# Nanobody substitutions at the interface with a DUF1330 protein

The target was a DUF1330 domain-containing protein from Bacteroidota.

Target sequence: MIVYYINSYDIEDEAEFEKYPPKVRPLLEKYGAEVLASDTNALPVEGTARKMNAIIKFPSLEAALQCYNDPEYAAIKEIRHRSVKNCTMVLVKAFEKEL

Starting nanobody, numbered sequentially along the chain: QVQLVESGGGLVQAGGSLRLSCAASGFTSSIYAAYWYRQAPGKEREWVAAINLRSGTTRYADSVKGRFTISRDNAKNTVYLQMNSLKPEDTAVYYCNVFAVESDYRARDYWGQGTQVTVSA

Structure prediction before any mutation:
Amino acid sequence: MIVYYINSYDIEDEAEFEKYPPKVRPLLEKYGAEVLASDTNALPVEGTARKMNAIIKFPSLEAALQCYNDPEYAAIKEIRHRSVKNCTMVLVKAFEKEL
Amino acid sequence: QVQLVESGGGLVQAGGSLRLSCAASGFTSSIYAAYWYRQAPGKEREWVAAINLRSGTTRYADSVKGRFTISRDNAKNTVYLQMNSLKPEDTAVYYCNVFAVESDYRARDYWGQGTQVTVSA
């Protein structure tokens, strides 16, 4: 079943954060991910919005969790932790067709 | 009740070795990965080592590469950190961290209470 990461955060240290996307891209490819959106200046419509918002499609829940838990990501994740704040990452399921 | 219990810390002279253990209990689900972190007094917590429990693949922080080894015993639900060639700068509280997906389909991030490692000059 297809799942999506819905990732949202504010970038506090842009120079440090610039190291993150090129390091994470090979991991996304390894697990068959597709970046559907990555917007650093999202339009707030209602509520308190974060500036960075991304949607990343994975072919399965297992692929998404294995990507997050790949030891290569452990070090890369630390770059994000020290360069952003207010981060949320959630996995959402694609719609299933009803009978 | 899910619990992580670290043990194996203590006082050791520089150049010595310790093996930390993180025993996991109460899980009803899949454990995906285990990590070791450490925090020295007055410093931010830092990542030390990671293991993917499905693949067995490991990774280490640069400061510990070649000296520390993370491993697992799946039969005992235990993760280890073998620390060799210890240096005074390795002095810290060491924390075990586990990522799991529980039977209620919720991902959970579990932490132990920590074990003190002190390396004397």

All structures and binding outcomes here were predicted, not measured.

## CDR1 and CDR3 near target Leu65 and Lys93

The first step changed binder Tyr32 to Val in CDR1. The tyrosine had hydrogen-bonded to target Glu62 and lain against target Leu65 and Asn69. The substitution was computed to be unfavorable. The variant could not be placed reliably, perhaps because valine was too short to cover that surface.

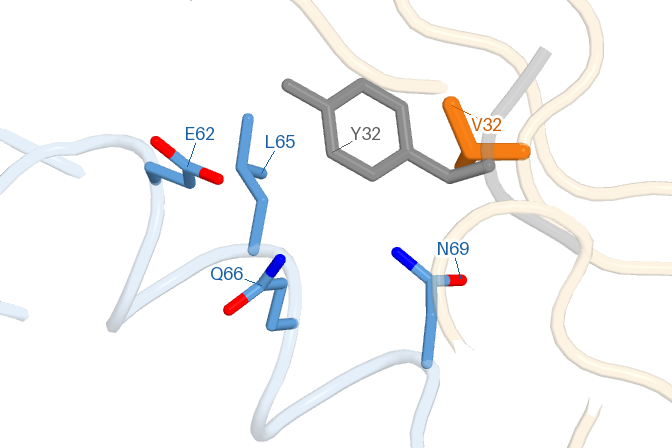
Tyr32 to Val near target Glu62, Leu65, Gln66 and Asn69, with the old side chain gray, the new one orange and target residues blue. Dashes in these pictures mark polar contacts in a single prediction; a bond that most other predictions lack is treated as absent in the text.

Again from the starting nanobody, Tyr32 to Asn was paired with Phe99 to His in CDR3, where the phenyl ring had contacted target Leu65, Tyr68 and Asn69. The modelled interaction got weaker. No dependable complex emerged, and the more polar side chains may have suited target Leu65 poorly.

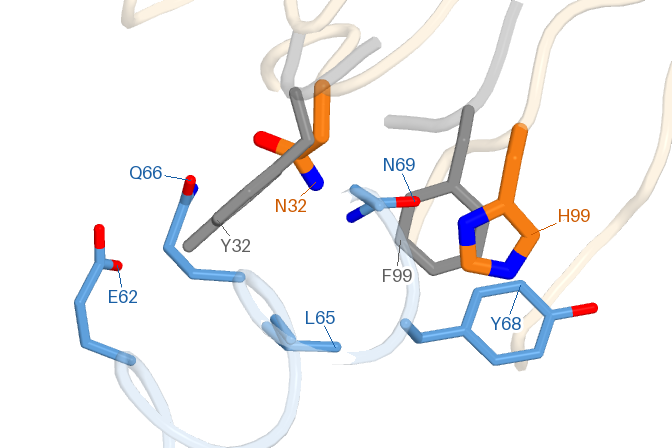
Tyr32 to Asn and Phe99 to His, with target Glu62, Leu65, Gln66, Tyr68 and Asn69.

Binder Asp104 to Glu lengthened a CDR3 residue that had made no consistent target contact. This was computed to be favorable, and the variant became the best design so far. The glutamate grazed target Lys93, suggesting that an extra methylene brought the opposite charges closer.

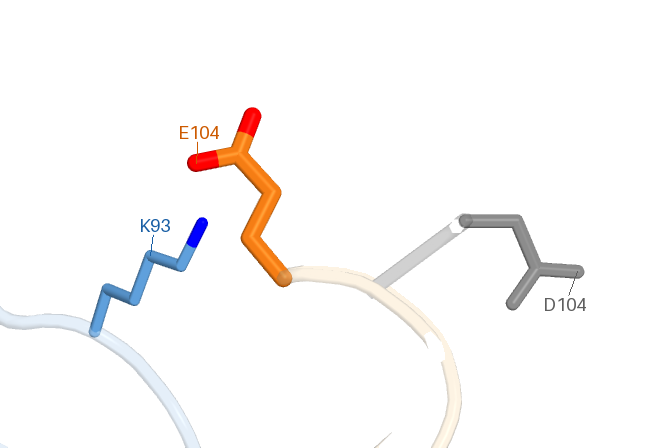
Asp104 to Glu beside target Lys93, with the old binder superimposed on the new pose.

## The surface around target Asn69

In CDR2, Asn52 to Lys came with Thr58 to Ser. The asparagine had hydrogen-bonded to target Gln66 and the backbone of target Asn69, and rested on target Pro71, which the threonine only brushed. The modelled interaction became much weaker. No reliable pose remained, possibly because the long, charged lysine could not reproduce the compact amide's hydrogen bonds, although neither substitution was tested alone.

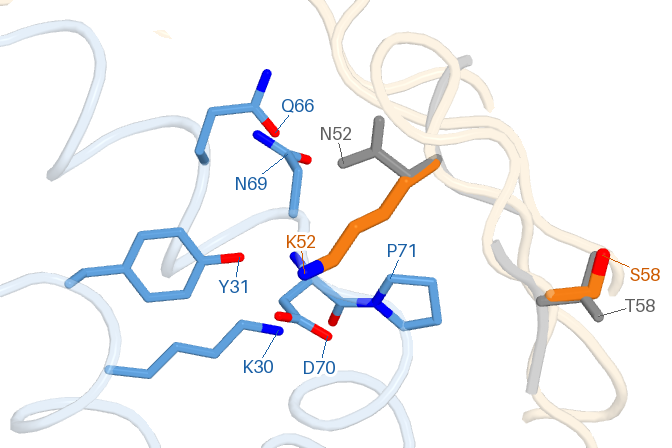
Asn52 to Lys and Thr58 to Ser, overlaid on the earlier pose near target Gln66, Asn69, Asp70 and Pro71.

The next step changed binder Ala33 to Arg, where the methyl group had sat against target Asn69. It was computed to be strongly unfavorable. The binding arrangement became uncertain, and arginine probably lacked room so close to the target helix.

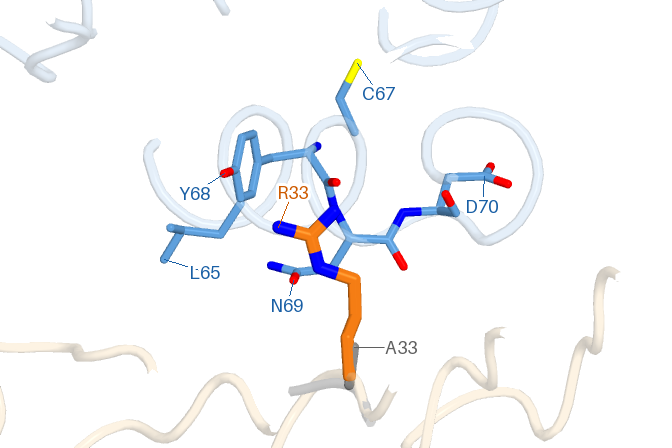
Ala33 to Arg, overlaid on the earlier pose near target Leu65, Cys67, Tyr68, Asn69 and Asp70.

## The target Leu65 patch and the surrounding loops

Binder Tyr32 to Leu was combined with Val101 to Leu in CDR3. Both old residues had touched target Leu65, and the tyrosine also met target Glu62, Gln66 and Asn69. The modelled interaction got stronger, and both substitutions were carried forward with Glu104.

Both leucines contacted target Leu65. Better nonpolar packing may have outweighed the lost hydrogen bonds from binder Tyr32 to target Glu62 and from binder Tyr35 to target Asn69, but neither leucine could be credited separately. In this design, binder Glu104 formed a salt bridge with target Lys93.

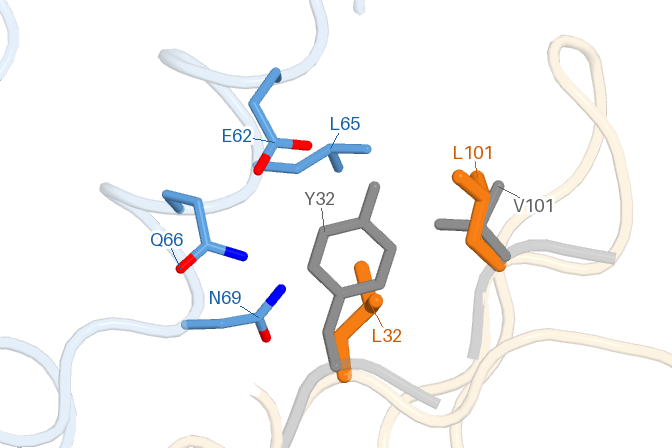
Tyr32 to Leu and Val101 to Leu, with target Glu62, Leu65, Gln66 and Asn69.

The binder then received Ser55 to Thr in CDR2, with Glu102 to Leu and Glu104 to Asp in CDR3. Of the old residues, only Glu104 had a persistent partner, target Lys93. The set was computed to be highly unfavorable. It gave no trustworthy pose, with shortening of the bridging side chain a plausible cause.

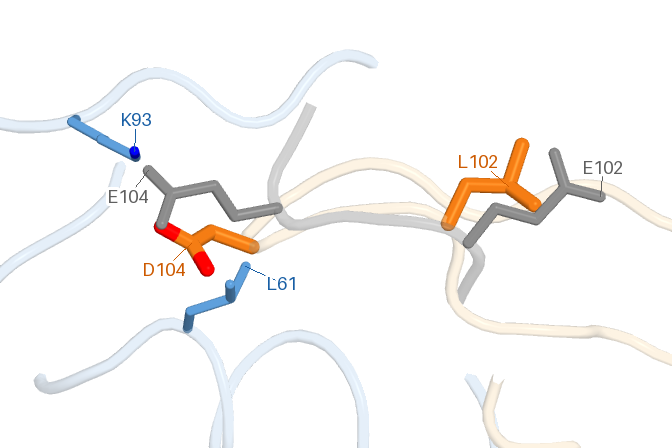
Glu104 to Asp and Glu102 to Leu, overlaid on the earlier pose near target Leu61 and Lys93.

Three binder aromatics changed together: Tyr35 to Trp, Phe99 to Ile and Tyr105 to Ile. The first had contacted target Ala74, the second had covered target Leu65, Tyr68 and Asn69, and the third had skimmed target Lys93. The modelled interaction weakened sharply. No complex was predicted with confidence, and either crowding by tryptophan or loss of the flat phenyl ring could have contributed.

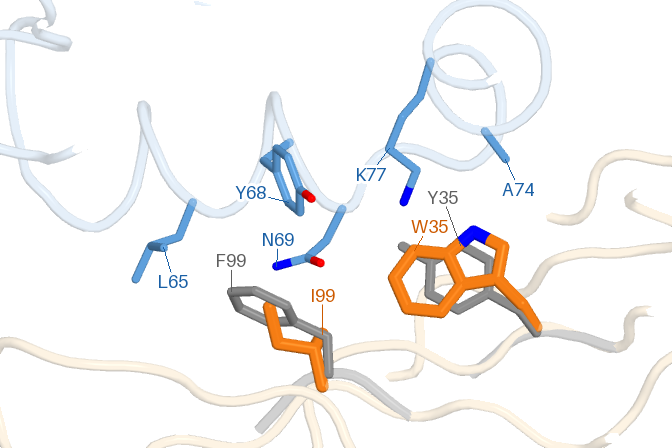
Tyr35 to Trp and Phe99 to Ile, overlaid on the earlier pose near target Leu65, Tyr68, Asn69, Ala74 and Lys77.

## CDR2 around target Pro71

Binder Thr57 to Ser was tried with Glu102 to Leu. The threonine had leaned on target Pro71, while the glutamate had no regular partner. The modelled interaction was about unchanged, and the pair was not kept. Serine preserved the proline contact and leucine found no lasting one, so the interface apparently changed little.

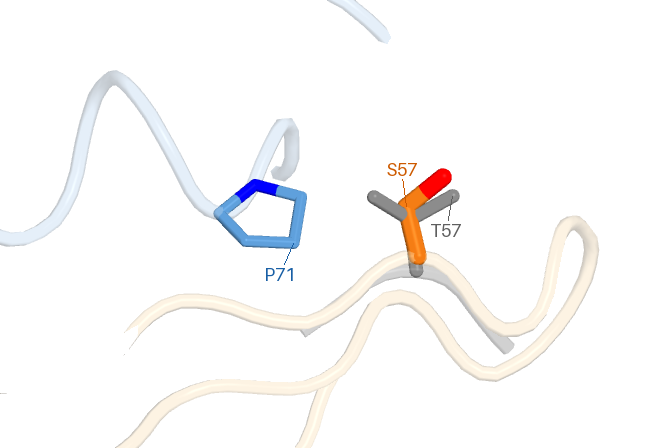
Thr57 to Ser beside target Pro71.

The following step combined binder Arg54 to Lys, Thr57 to Ser and Glu104 to Asp. The arginine and glutamate had formed salt bridges with target Glu62 and Lys93, respectively, and the threonine had touched target Pro71. The combination was computed to be unfavorable. Serine still met the proline, but lysine only grazed target Gln66 and aspartate had no stable contact. Losing one or both salt bridges was the likely cost.

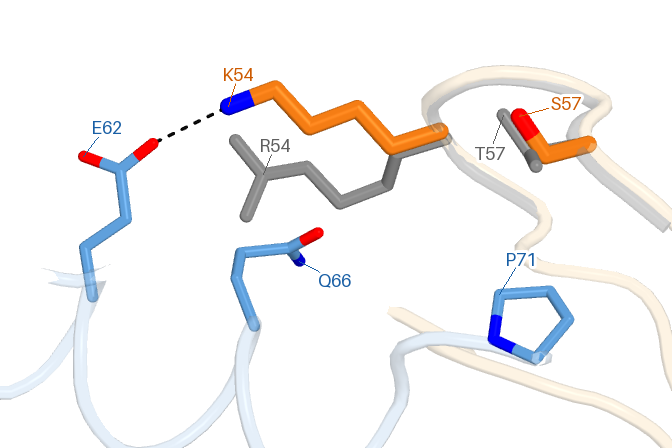
Arg54 to Lys and Thr57 to Ser, with target Glu62, Gln66 and Pro71.

Binder Tyr35 to Met, Ala50 to Val and Arg59 to Val came next. The tyrosine had touched target Ala74, the other two had touched target Pro71, and the arginine also formed a salt bridge with target Glu72. The modelled interaction got far weaker. Without a reliable pose the cause stayed unclear, though a lost ring or crowding at the proline might have mattered.

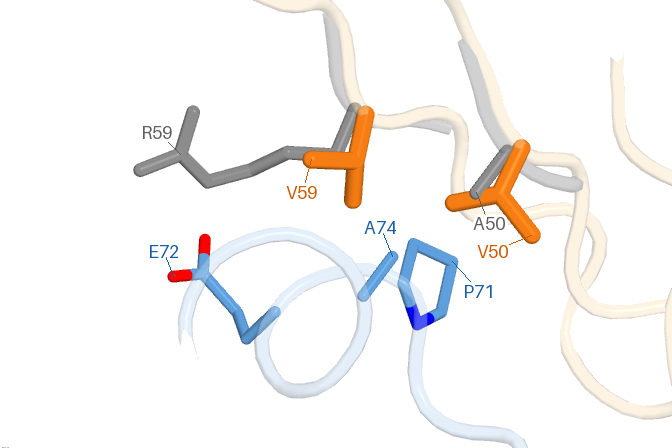
Arg59 to Val and Ala50 to Val, overlaid on the earlier pose near target Pro71, Glu72 and Ala74.

Another step joined binder Leu32 to Tyr, Asn52 to Leu and Arg54 to Lys. The old leucine had contacted target Leu65, the asparagine had hydrogen-bonded to target Gln66 and Asn69, and the arginine had paired with target Glu62. This was computed to be very unfavorable. The binder's placement was unresolved. A leucine side chain cannot replace asparagine's hydrogen bonds, which offered one possible explanation.

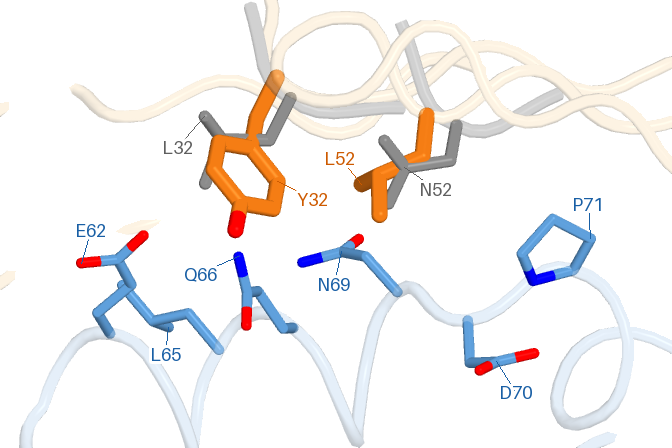
Asn52 to Leu and Leu32 to Tyr, with target Glu62, Leu65, Gln66, Asn69, Asp70 and Pro71.

## CDR3 and CDR1 at target Lys93, Leu65 and Asn69

Binder Glu104 to Asp was then made alone, at the salt bridge to target Lys93. The modelled interaction became much weaker. No dependable pose was found, and since charge was conserved, reach probably mattered. The starting nanobody had docked with aspartate here, so the size of the penalty seemed to depend on the surrounding sequence.

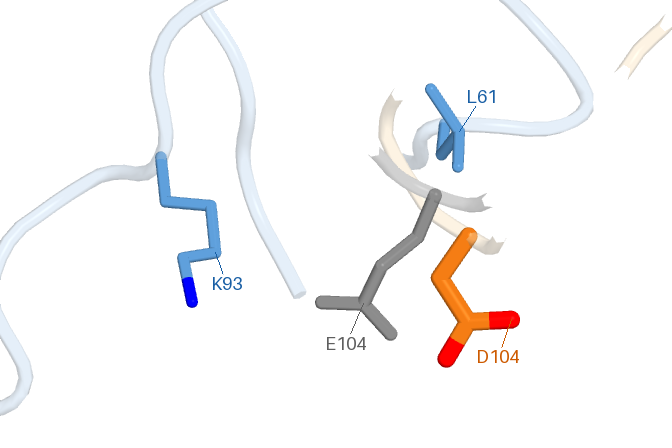
Glu104 to Asp, with target Leu61 and Lys93.

Binder Ala33 to Asn and Leu101 to Met altered residues that had rested against target Asn69 and Leu65, respectively. The pair was computed to be strongly unfavorable. The complex was poorly defined. As with arginine earlier, position 33 may have lacked room, though the flexible methionine could also have played a part.

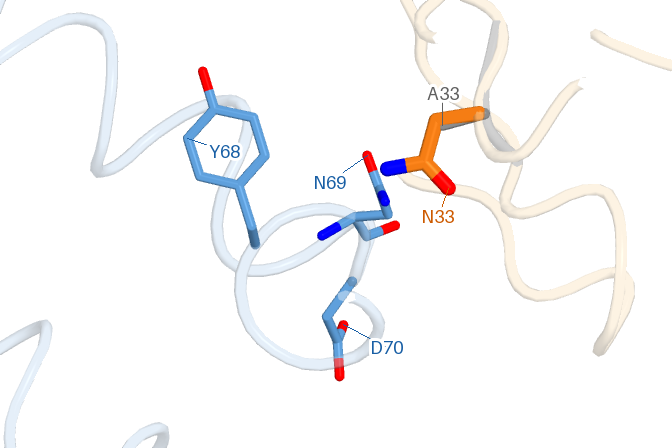
Ala33 to Asn, overlaid on the earlier pose near target Tyr68, Asn69 and Asp70.

Binder Leu101 to Ile and Glu104 to Tyr changed partners of target Leu65 and Lys93, respectively. The modelled interaction weakened greatly. No convincing pose resulted. Tyrosine lacked the charge for a salt bridge, and isoleucine's branching near the backbone may have disturbed packing.

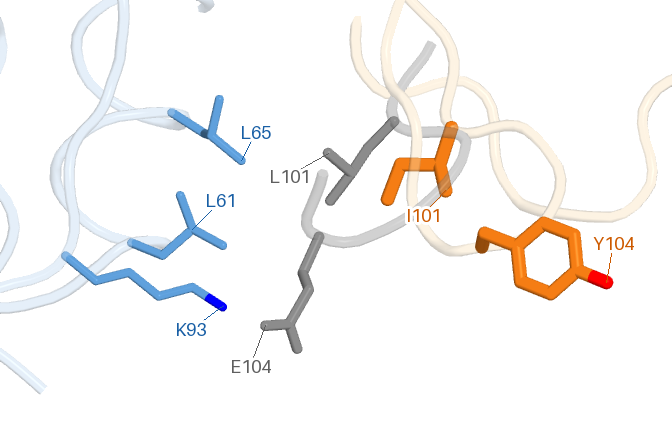
Glu104 to Tyr and Leu101 to Ile, overlaid on the earlier pose near target Leu61, Leu65 and Lys93.

## CDR2 at target Glu62, Pro71 and Glu72

Binder Thr57 to Ser was tested by itself at the contact with target Pro71. It was computed to be roughly neutral, leaving the best design so far in place. Serine kept the contact, implying that threonine's methyl group added little.

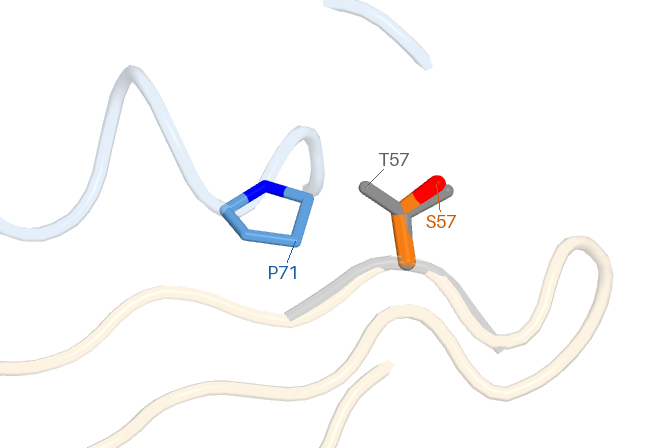
Thr57 to Ser next to target Pro71.

Binder Arg54 to Gly, Thr57 to Ser and Arg59 to Ser were made together. The arginines had formed salt bridges with target Glu62 and Glu72, respectively, and binder Thr57 and Arg59 had lain against target Pro71. The modelled interaction got stronger, and all three substitutions were kept.

Glycine made no persistent contact, both serines touched target Pro71, and binder Ser59 hydrogen-bonded to its backbone. That bond, or shedding long flexible side chains, may have offset the lost salt bridges, but the contacts did not fully explain the gain.

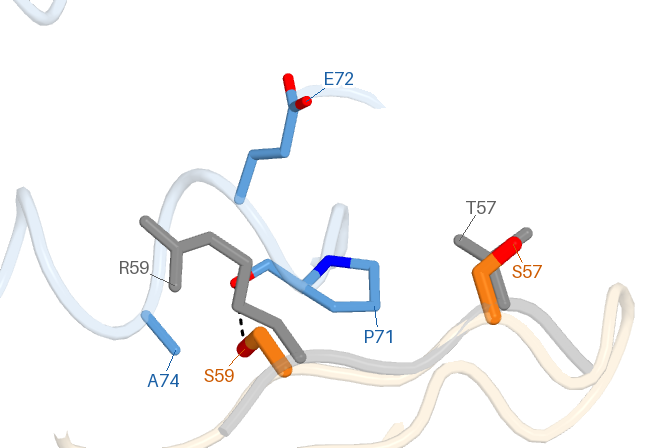
Arg59 to Ser and Thr57 to Ser, with target Pro71, Glu72 and Ala74.

## The whole interface

The best design overall carried Tyr32 to Leu, Arg54 to Gly, Thr57 to Ser, Arg59 to Ser, Val101 to Leu and Asp104 to Glu. Its modelled interaction was far stronger than the starting nanobody's, and its interface was predicted with moderate confidence.

Final sequence: QVQLVESGGGLVQAGGSLRLSCAASGFTSSILAAYWYRQAPGKEREWVAAINLGSGSTSYADSVKGRFTISRDNAKNTVYLQMNSLKPEDTAVYYCNVFALESEYRARDYWGQGTQVTVSA

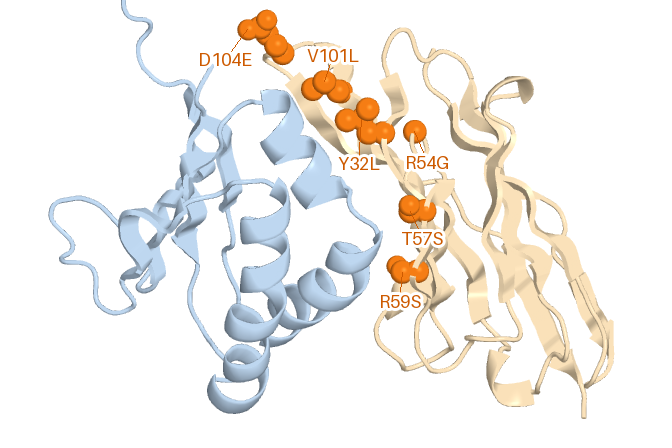
The final complex, with the target pale blue, the binder pale orange and side chains that differ from the start as orange spheres.

The predictions favored nonpolar cover for target Leu65, supplied by binder Leu32, Phe99 and Leu101, and a glutamate at binder position 104 long enough to reach target Lys93. At target Asn69, they favored the binder's small Ala33 and hydrogen-bonding Asn52. Around target Pro71, the compact binder residues Ala50 and Ser59 suited the model, with serine or threonine at position 57. Binder Tyr35 and the unvaried framework residues Tyr37 and Trp47 covered target Ala74, Ala75 and Glu78.

The predictions argued against enlarging binder Ala33, placing valine at position 32 or shortening Glu104. Replacing binder Tyr35, Asn52 or Phe99 was also disfavored, though only tested alongside other substitutions. Salt bridges appeared unequal in value: the best design retained the one to target Lys93 and did without those to target Glu62 and Glu72.